The target is a cystatin-B-like protein from Xenia sp. Carnegie-2017, and the sequence used here may be just one domain of it. The site spans a helix (Pro40, Gln43, Asn44, Asn47), strand residues (Leu65 to Met67, Gln84, Gly86) and nearby loops (Lys37 to Asn39, Asp62 to Tyr64, Leu87, Glu88, Lys117, Asp118).

Target sequence: MHLKLFLVCSILSFATGNVFRNIERANIPGGLGPLQKFNPLIQNLINQVRLDAESEAGHKFDNYLAMSYKSQIVGGTNYFVKVQIGLEKYVHLKVFVPFPFAKLPPTLLRIQLNKKKDDPIEYF

Starting binder: QVTEEDLEEFERILSQIASLLAKAREAKEKGESSDSEEEIEELKERYKEYKEVYQEFKAEFEEQKKRAQ

Folding the sequences together gives this model.
Amino acid sequence: MHLKLFLVCSILSFATGNVFRNIERANIPGGLGPLQKFNPLIQNLINQVRLDAESEAGHKFDNYLAMSYKSQIVGGTNYFVKVQIGLEKYVHLKVFVPFPFAKLPPTLLRIQLNKKKDDPIEYF
Amino acid sequence: QVTEEDLEEFERILSQIASLLAKAREAKEKGESSDSEEEIEELKERYKEYKEVYQEFKAEFEEQKKRAQ
């Protein structure tokens, strides 16, 4: 752990220009984790914000199935979830989950409408 | 610990996948989408994966009930 951290810091100290831009993207605090498969815990999570998601979209969803997600650690966890809401109809949700000790519910932070099945989950 | 609410959530998830499968099959029979076959296969695979997880959860729930007695 310490040796790898020192190596990364040393590289940053020697770099300018394009390397700084690349390092800033790679080192954004709470960068996105890997794409993960659907699981029941994520479905339970997005169920808690379904009414908020429907309100933001302006209509009820016929279906509401978490397809995949990425996570980001930020004083809690942000979940970026691809949700199928009908045949060939998708949205991406950004849902914040506080640390468990806070005992606070998930919050829908943002929604991306009109997504396609193969649209990548990106930071937003 | 697996709860009865967890099992009910799994059942709702399986029902949602089945609903999407039914819609995808109907669209294929009507010729409304060329992507329906691919979506059907993906939904079938997901249904299988979740059914396996559900069966594991259900078995664990039954074991927890026996130990709690």
């Amino acid at each position: 752990m310490h040796l790898k951290l020192f190596l990364v810091c040393s590289i940053l100290s020697f770099a300018t220009g394009n390397v700084f831009r690349n390092i800033e993207r790679a080192n954004i605090p709470g960068g996105l984790g890997p794409l993960q498969k659907f699981n029941p815990l994520i479905q339970n999570l997005i169920n808690q914000v379904r009414l908020d998601a429907e309100s933001e979209a302006g209509h009820k969803f016929d279906n509401y199935l978490a397809m995949s997600y990425k996570s980001q650690i930020v004083g809690g966890t942000n979940y970026f979830v691809k949700v199928q809401i009908g045949l060939e109809k998708y949205v991406h949700l950004k849902v914040f989950v506080p640390f468990p000790f806070a005992k606070l519910p998930p919050t829908l932070l943002r929604i991306q409408l009109n997504k396609k099945k193969d649209d990548p989950i990106e930071y937003f | 610990q697996v709860t009865e609410e967890d099992l009910e959530e799994f059942e709702r998830i399986l029902s949602q996948i089945a609903s999407l499968l039914a819609k995808a099959r109907e669209a294929k029979e009507k010729g409304e989408s060329s992507d329906s076959e691919e979506e059907i296969e993906e939904l079938k695979e997901r249904y299988k994966e979740y059914k396996e997880v559900y069966q594991e959860f259900k078995a664990e729930f039954e074991e927890q009930k026996k130990r709690a007695q």

The binder is a 69-residue minibinder with two helices, and at the outset the model cannot place it reliably on the target. All structures and changes in binding described here are computed, not measured. Each round edits the current lead and is compared with it.

## Round 1: E39A

E39A removes an acid from the binder's second helix, with no dependable contacts to go by. Predicted binding is essentially unchanged, and the starting design stays. The placement is still uncertain, so the round says little about this position.

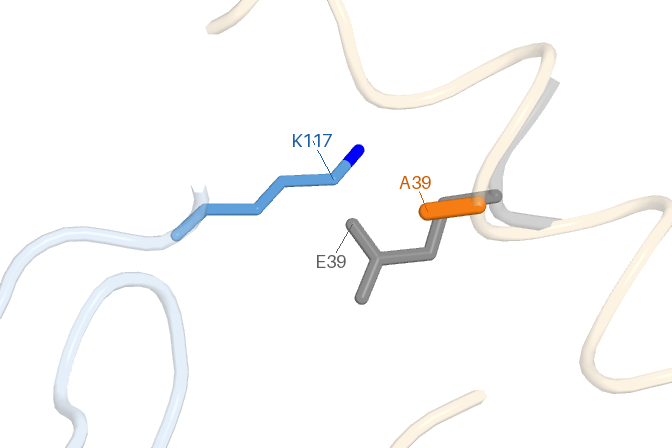
E39A near target Lys117, with the old binder laid onto the new pose; close-ups show the old side chain in gray, the new one in orange and target residues in blue. The close-ups each come from a single predicted structure, whose polar contacts are dashed; the text goes by what most predictions agree on, which may be fewer bonds.

## Round 2: A27K + V53M

A27K + V53M lengthens a side chain on each helix of the still unplaced binder. The result is a predicted gain, and this becomes the current lead. The binder now has a defined pose: its Lys27 lies against target Leu87 and forms a salt bridge with Glu88, while its Met53 rests on target Pro40. Anchors at opposite ends of the site may settle the pose, though neither edit is tested alone.

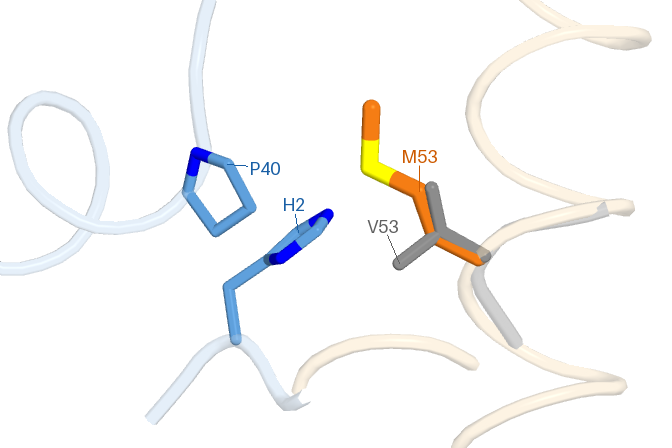
V53M with target His2 and Pro40, the old binder laid onto the new pose.

## Round 3: S19Q

S19Q extends a first-helix serine that only grazes target Asn63. The modelled interaction is about as strong as before, and the edit is not kept. Gln19 also just brushes Asn63. The pose shifts, trading binder hydrogen bonds to target Gln84 and Glu88 for nonpolar contacts that may roughly compensate.

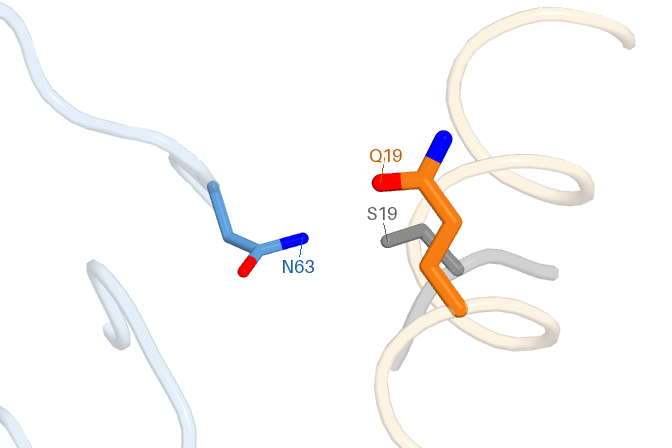
S19Q beside target Asn63.

## Round 4: S19E

S19E puts an acid in place of the same serine at the edge of target Asn63. Predicted binding hardly moves, so the lead stands. Glu19 makes no firmer contact, and binder Ile17 slips off target Leu65. Position 19 seems too peripheral for either polar replacement to matter.

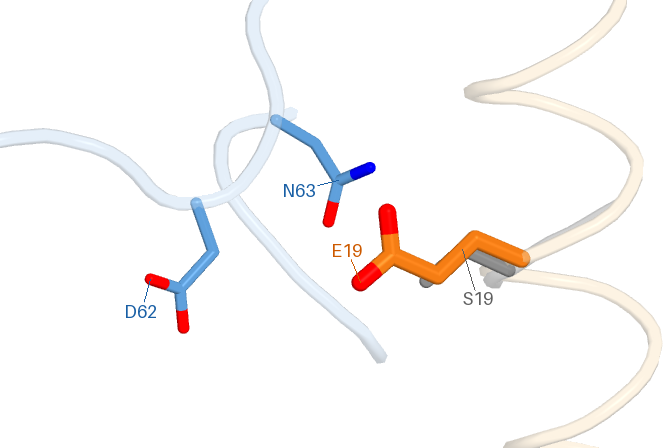
S19E with target Asp62 and Asn63.

## Round 5: Y50F

Y50F takes the hydroxyl off a second-helix tyrosine that leans on target Phe38. This is predicted to destabilize the complex and is discarded. The binder no longer has a reliable pose. Since the ring remains, the hydroxyl probably helps hold it in place, although contact with Phe38 alone does not explain how.

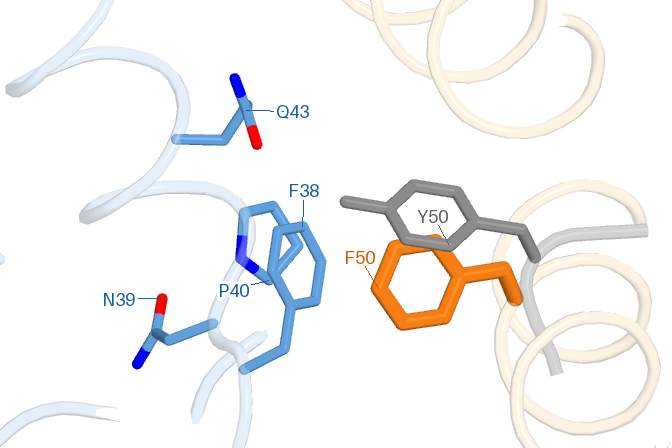
Y50F with target Phe38, Asn39, Pro40 and Gln43.

## Round 6: L20V + E39D + E56A

L20V + E39D + E56A shortens three binder side chains. Leu20 sits against target Asn63, Gln84 and Gly86. Glu39 hydrogen-bonds to target Gln84 and touches Leu87, close to the like charge of Glu88, while Glu56 has no lasting contact.

A large predicted loss follows, and the lead is unchanged. The pose becomes uncertain. Valine may be too short to fill the place of Leu20, but the edits cannot be separated.

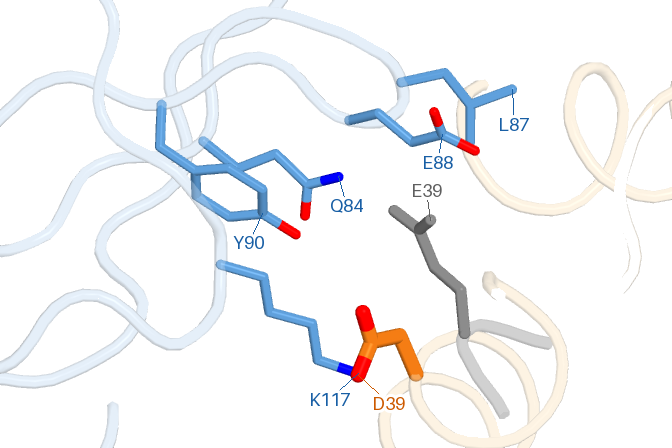
E39D near target Gln84, Leu87, Glu88 and Lys117, the variant laid onto the earlier pose.

## Round 7: F57Y

F57Y adds a hydroxyl to a second-helix ring that has no consistent contact with the target. The prediction is much the same, and Phe57 stays. Tyr57 finds no stable partner either, which probably explains the indifference.

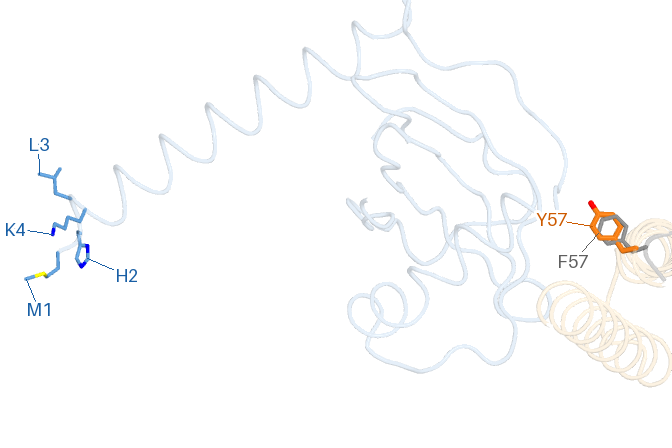
F57Y with target Met1, His2, Leu3 and Lys4.

## Round 8: E39D + E42K

E39D + E42K alters two acids on the second helix: Glu39, which meets target Gln84 and Leu87, and Glu42, which forms a salt bridge with target Lys117. The modelled interaction gets weaker, and the pair is dropped. No dependable pose remains. A lysine facing Lys117 could turn attraction into repulsion, though the shorter Asp39 may also contribute.

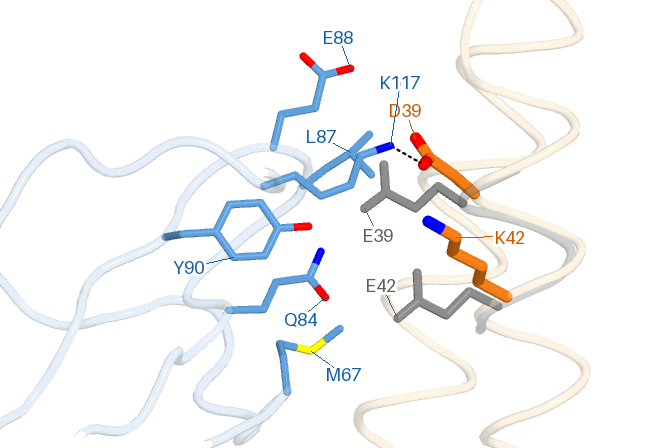
E39D + E42K with target Met67, Gln84, Leu87, Glu88 and Lys117.

## Round 9: E42K

E42K alone reverses the charge of the binder's partner for target Lys117. It gives a predicted loss, so Glu42 is retained. The placement is again uncertain, showing that this edit can unsettle the complex without E39D. The likely cause is a salt bridge replaced by neighbouring positive charges.

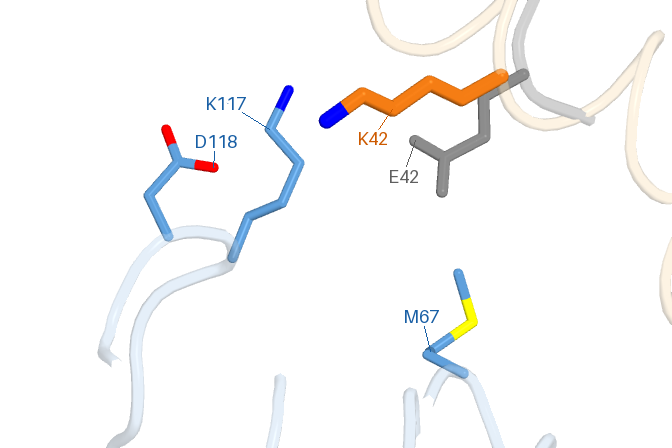
E42K with target Met67, Lys117 and Asp118.

## Round 10: F57D

F57D swaps the binder's Phe57, which has no regular target partner, for a small acid. The edit is predicted to stabilize the complex and joins the current lead. Asp57 makes no sustained contact either, although distant binder Leu20 now reaches target Leu87. The contacts at position 57 do not explain the gain.

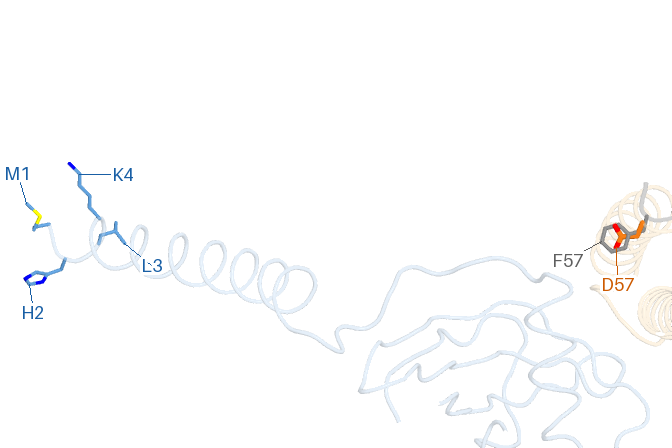
F57D with target Met1, His2, Leu3 and Lys4.

## Round 11: I17V

I17V trims a methyl group from a first-helix residue in slight contact with target Leu65. The modelled interaction gets stronger, and the edit is carried forward.

Val17 still only skims Leu65, but binder Ile13 now meets target Phe38 and Leu65, and binder Met53 reaches Phe38. Binder Arg46 and Glu49 leave Phe38, and the hydrogen bond from binder Glu39 to target Gln84 goes. The smaller side chain may let nonpolar neighbours settle closer.

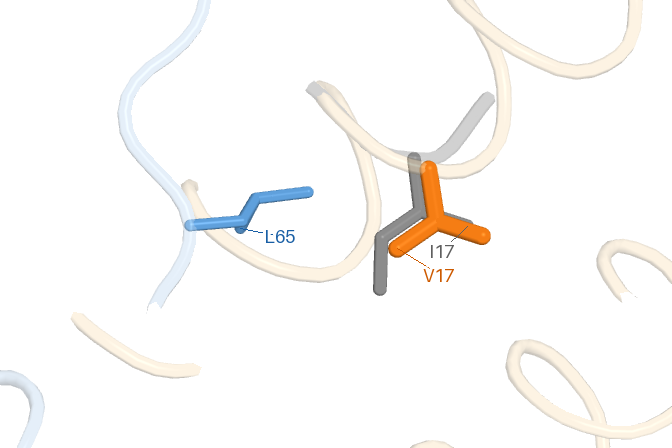
I17V beside target Leu65.

## Round 12: A24Y

A24Y places a large ring where a first-helix alanine lightly touches target Leu87. The predicted loss is large, and Ala24 stays.

Tyr24 does hydrogen-bond to target Gln84 and lie against Leu87. However, the pose shifts: binder Phe10 leaves target Pro40, and binder Ile13 leaves target Phe38 and Leu65. The ring seems to make its own contacts at the cost of displacing the rest of the helix.

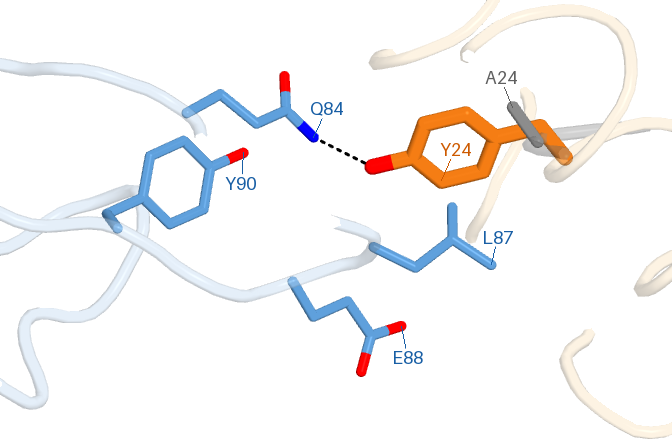
A24Y with target Gln84, Leu87, Glu88 and Tyr90, the old binder laid onto the new pose.

## Round 13: E37Q

E37Q neutralizes a second-helix acid with no persistent target contact. No clear change in binding is predicted, and the lead stands. Gln37 also stays clear of the target, so its charge probably matters little, though binder Ile13 loses touch with target Leu65.

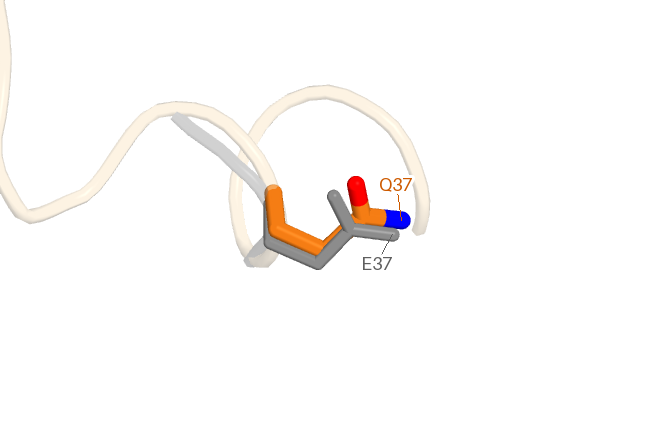
E37Q, with the old binder laid onto the new pose and no target residue close enough to draw.

## Round 14: V17I + L20M + E49M

V17I + L20M + E49M changes both helices. Binder Val17 brushes target Leu65, binder Leu20 nestles among target Asn63, Gln84, Gly86 and Leu87, and binder Glu49 forms a salt bridge with target Lys37. Together the edits are predicted to destabilize the complex greatly, and none is kept.

In a shifted pose, Ile17 presses on Leu65, Met20 keeps leucine's partners except Leu87, and Met49 gives up the salt bridge for target Phe38. Binder Ile13 comes away from Phe38 and Leu65. Undoing round 11 plausibly contributes, but each edit's share is unknown.

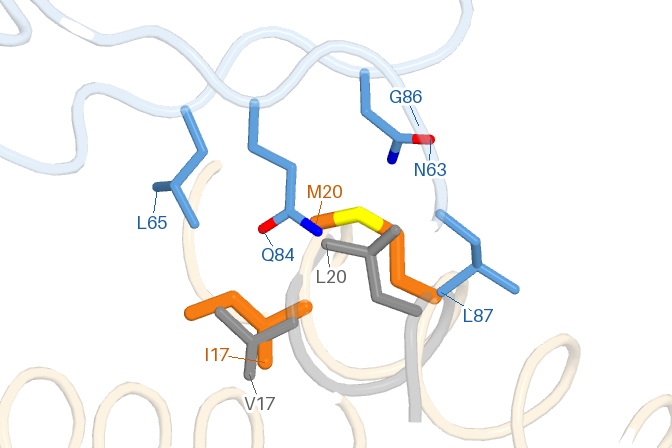
V17I + L20M with target Asn63, Leu65, Gln84, Gly86 and Leu87.

## Round 15: L20T + R46A + E49D

L20T + R46A + E49D shrinks three interface residues of the binder. Leu20 covers the target patch around Gly86, Arg46 lies along target Met67 and hydrogen-bonds to Gln84, and Glu49 pairs with target Lys37. The modelled interaction gets much weaker, so the lead is unchanged. The binder cannot be placed reliably, perhaps because too much contact surface disappears at once.

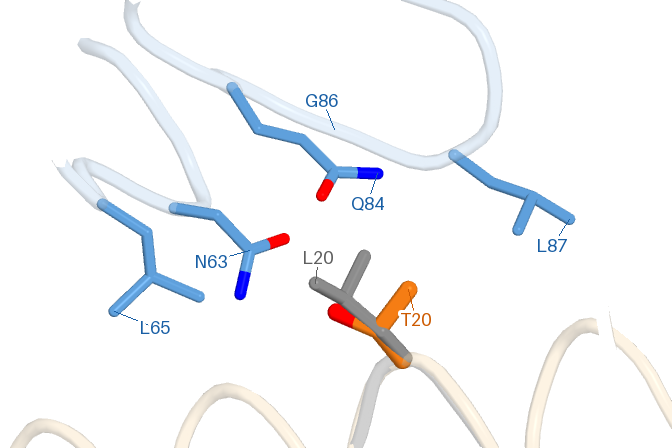
L20T with target Asn63, Leu65, Gln84, Gly86 and Leu87, the variant laid onto the earlier pose.

## Round 16: E9F + E39D + R46M

E9F + E39D + R46M replaces three charged binder residues. Glu9 hydrogen-bonds to target Asn47, Glu39 touches target Leu87 near Glu88, and Arg46 meets target Met67 and Gln84. The outcome is a large predicted gain, and the variant becomes the current lead.

Phe9 lies on the target helix at Pro40, Gln43 and Asn44, and Met46 fits against target Phe38, Leu65 and Met67. Asp39 touches target Lys117 and remains near Glu88. Binder Val17 closes on Leu65, while Ile13 leaves it and Phe38. Burying nonpolar surface probably outweighs the lost hydrogen bonds, although no single edit can be credited.

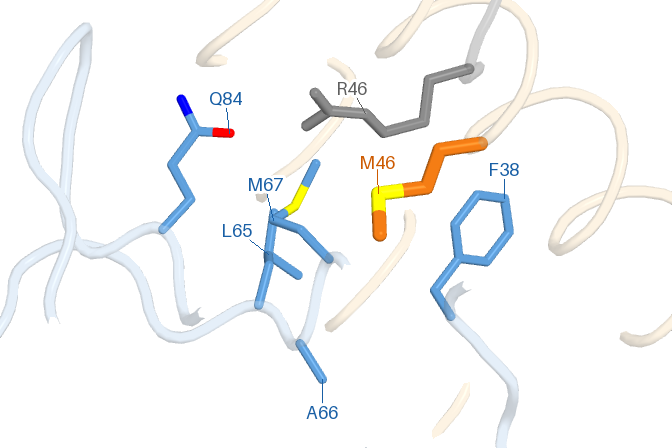
R46M with target Phe38, Leu65, Ala66, Met67 and Gln84.

## Round 17: D39S + E49F

D39S + E49F removes two binder acids. Asp39 touches target Lys117 near Glu88, and Glu49 forms a salt bridge with target Lys37 while resting on Phe38. Predicted binding stays about level, and the pair is not adopted.

Ser39 keeps the Lys117 contact without the like-charge pairing, and Phe49 spreads over target Phe6, Phe38, Asn39 and Pro40. These changes may be offset by the lost salt bridge and by binder Phe10 leaving Pro40.

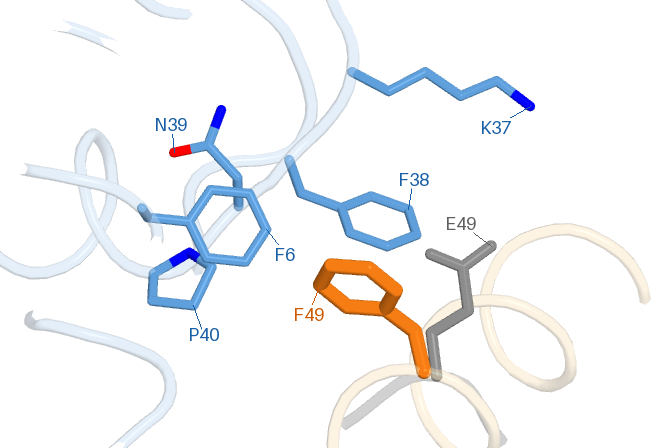
E49F with target Phe6, Lys37, Phe38, Asn39 and Pro40.

## The resulting design

The best design is the one from round 16, carrying E9F + I17V + A27K + E39D + R46M + V53M + F57D. It has a confidently modelled interface and a large predicted gain over the start.

Final binder: QVTEEDLEFFERILSQVASLLAKAREKKEKGESSDSEEDIEELKEMYKEYKEMYQEDKAEFEEQKKRAQ

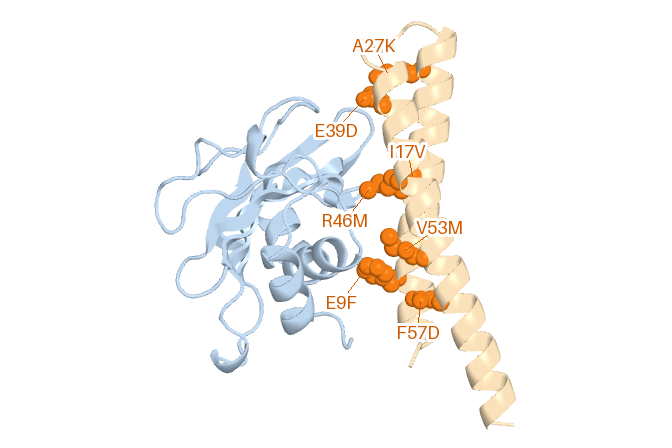
The final complex, with the target in pale blue, the binder in pale orange and side chains that differ from the start as orange spheres.

## What this target wants

The predictions favor nonpolar side chains over the middle of the site. Binder Met46 covers target Phe38, Leu65 and Met67, and binder Phe9, Phe10 and Met53 gather around target Pro40. Phe9, Met46 and Met53 all arrived with other edits, so their individual value is inferred. Binder position 50 favors tyrosine over phenylalanine: in the final model it lies against target Phe38 and Pro40 and hydrogen-bonds to the backbone of target Asn39.

Along the first helix, fit appears to matter more than size. The predictions favor valine at 17 beside target Leu65, alanine over tyrosine at 24, and leucine at 20 against target Asn63, Gln84, Gly86 and Leu87. Every variant replacing Leu20 shows a large predicted loss, though each carries other edits. Nearby, binder Gln16 hydrogen-bonds to the backbone of target Tyr64.

At the rim, the models favor complementary charges: binder Glu42 with target Lys117, binder Lys27 with target Glu88, and binder Glu45 and Glu49 with target Lys37. Only the first is tested alone. Binder positions 19 and 37 tolerate the polar swaps tried, 39 shows no clear preference, and Asp57 is favored for reasons the contacts leave open.

The predictions argue against a positive charge at binder position 42, a bulky ring at 24, removing the hydroxyl of Tyr50, and shrinking several interface side chains together.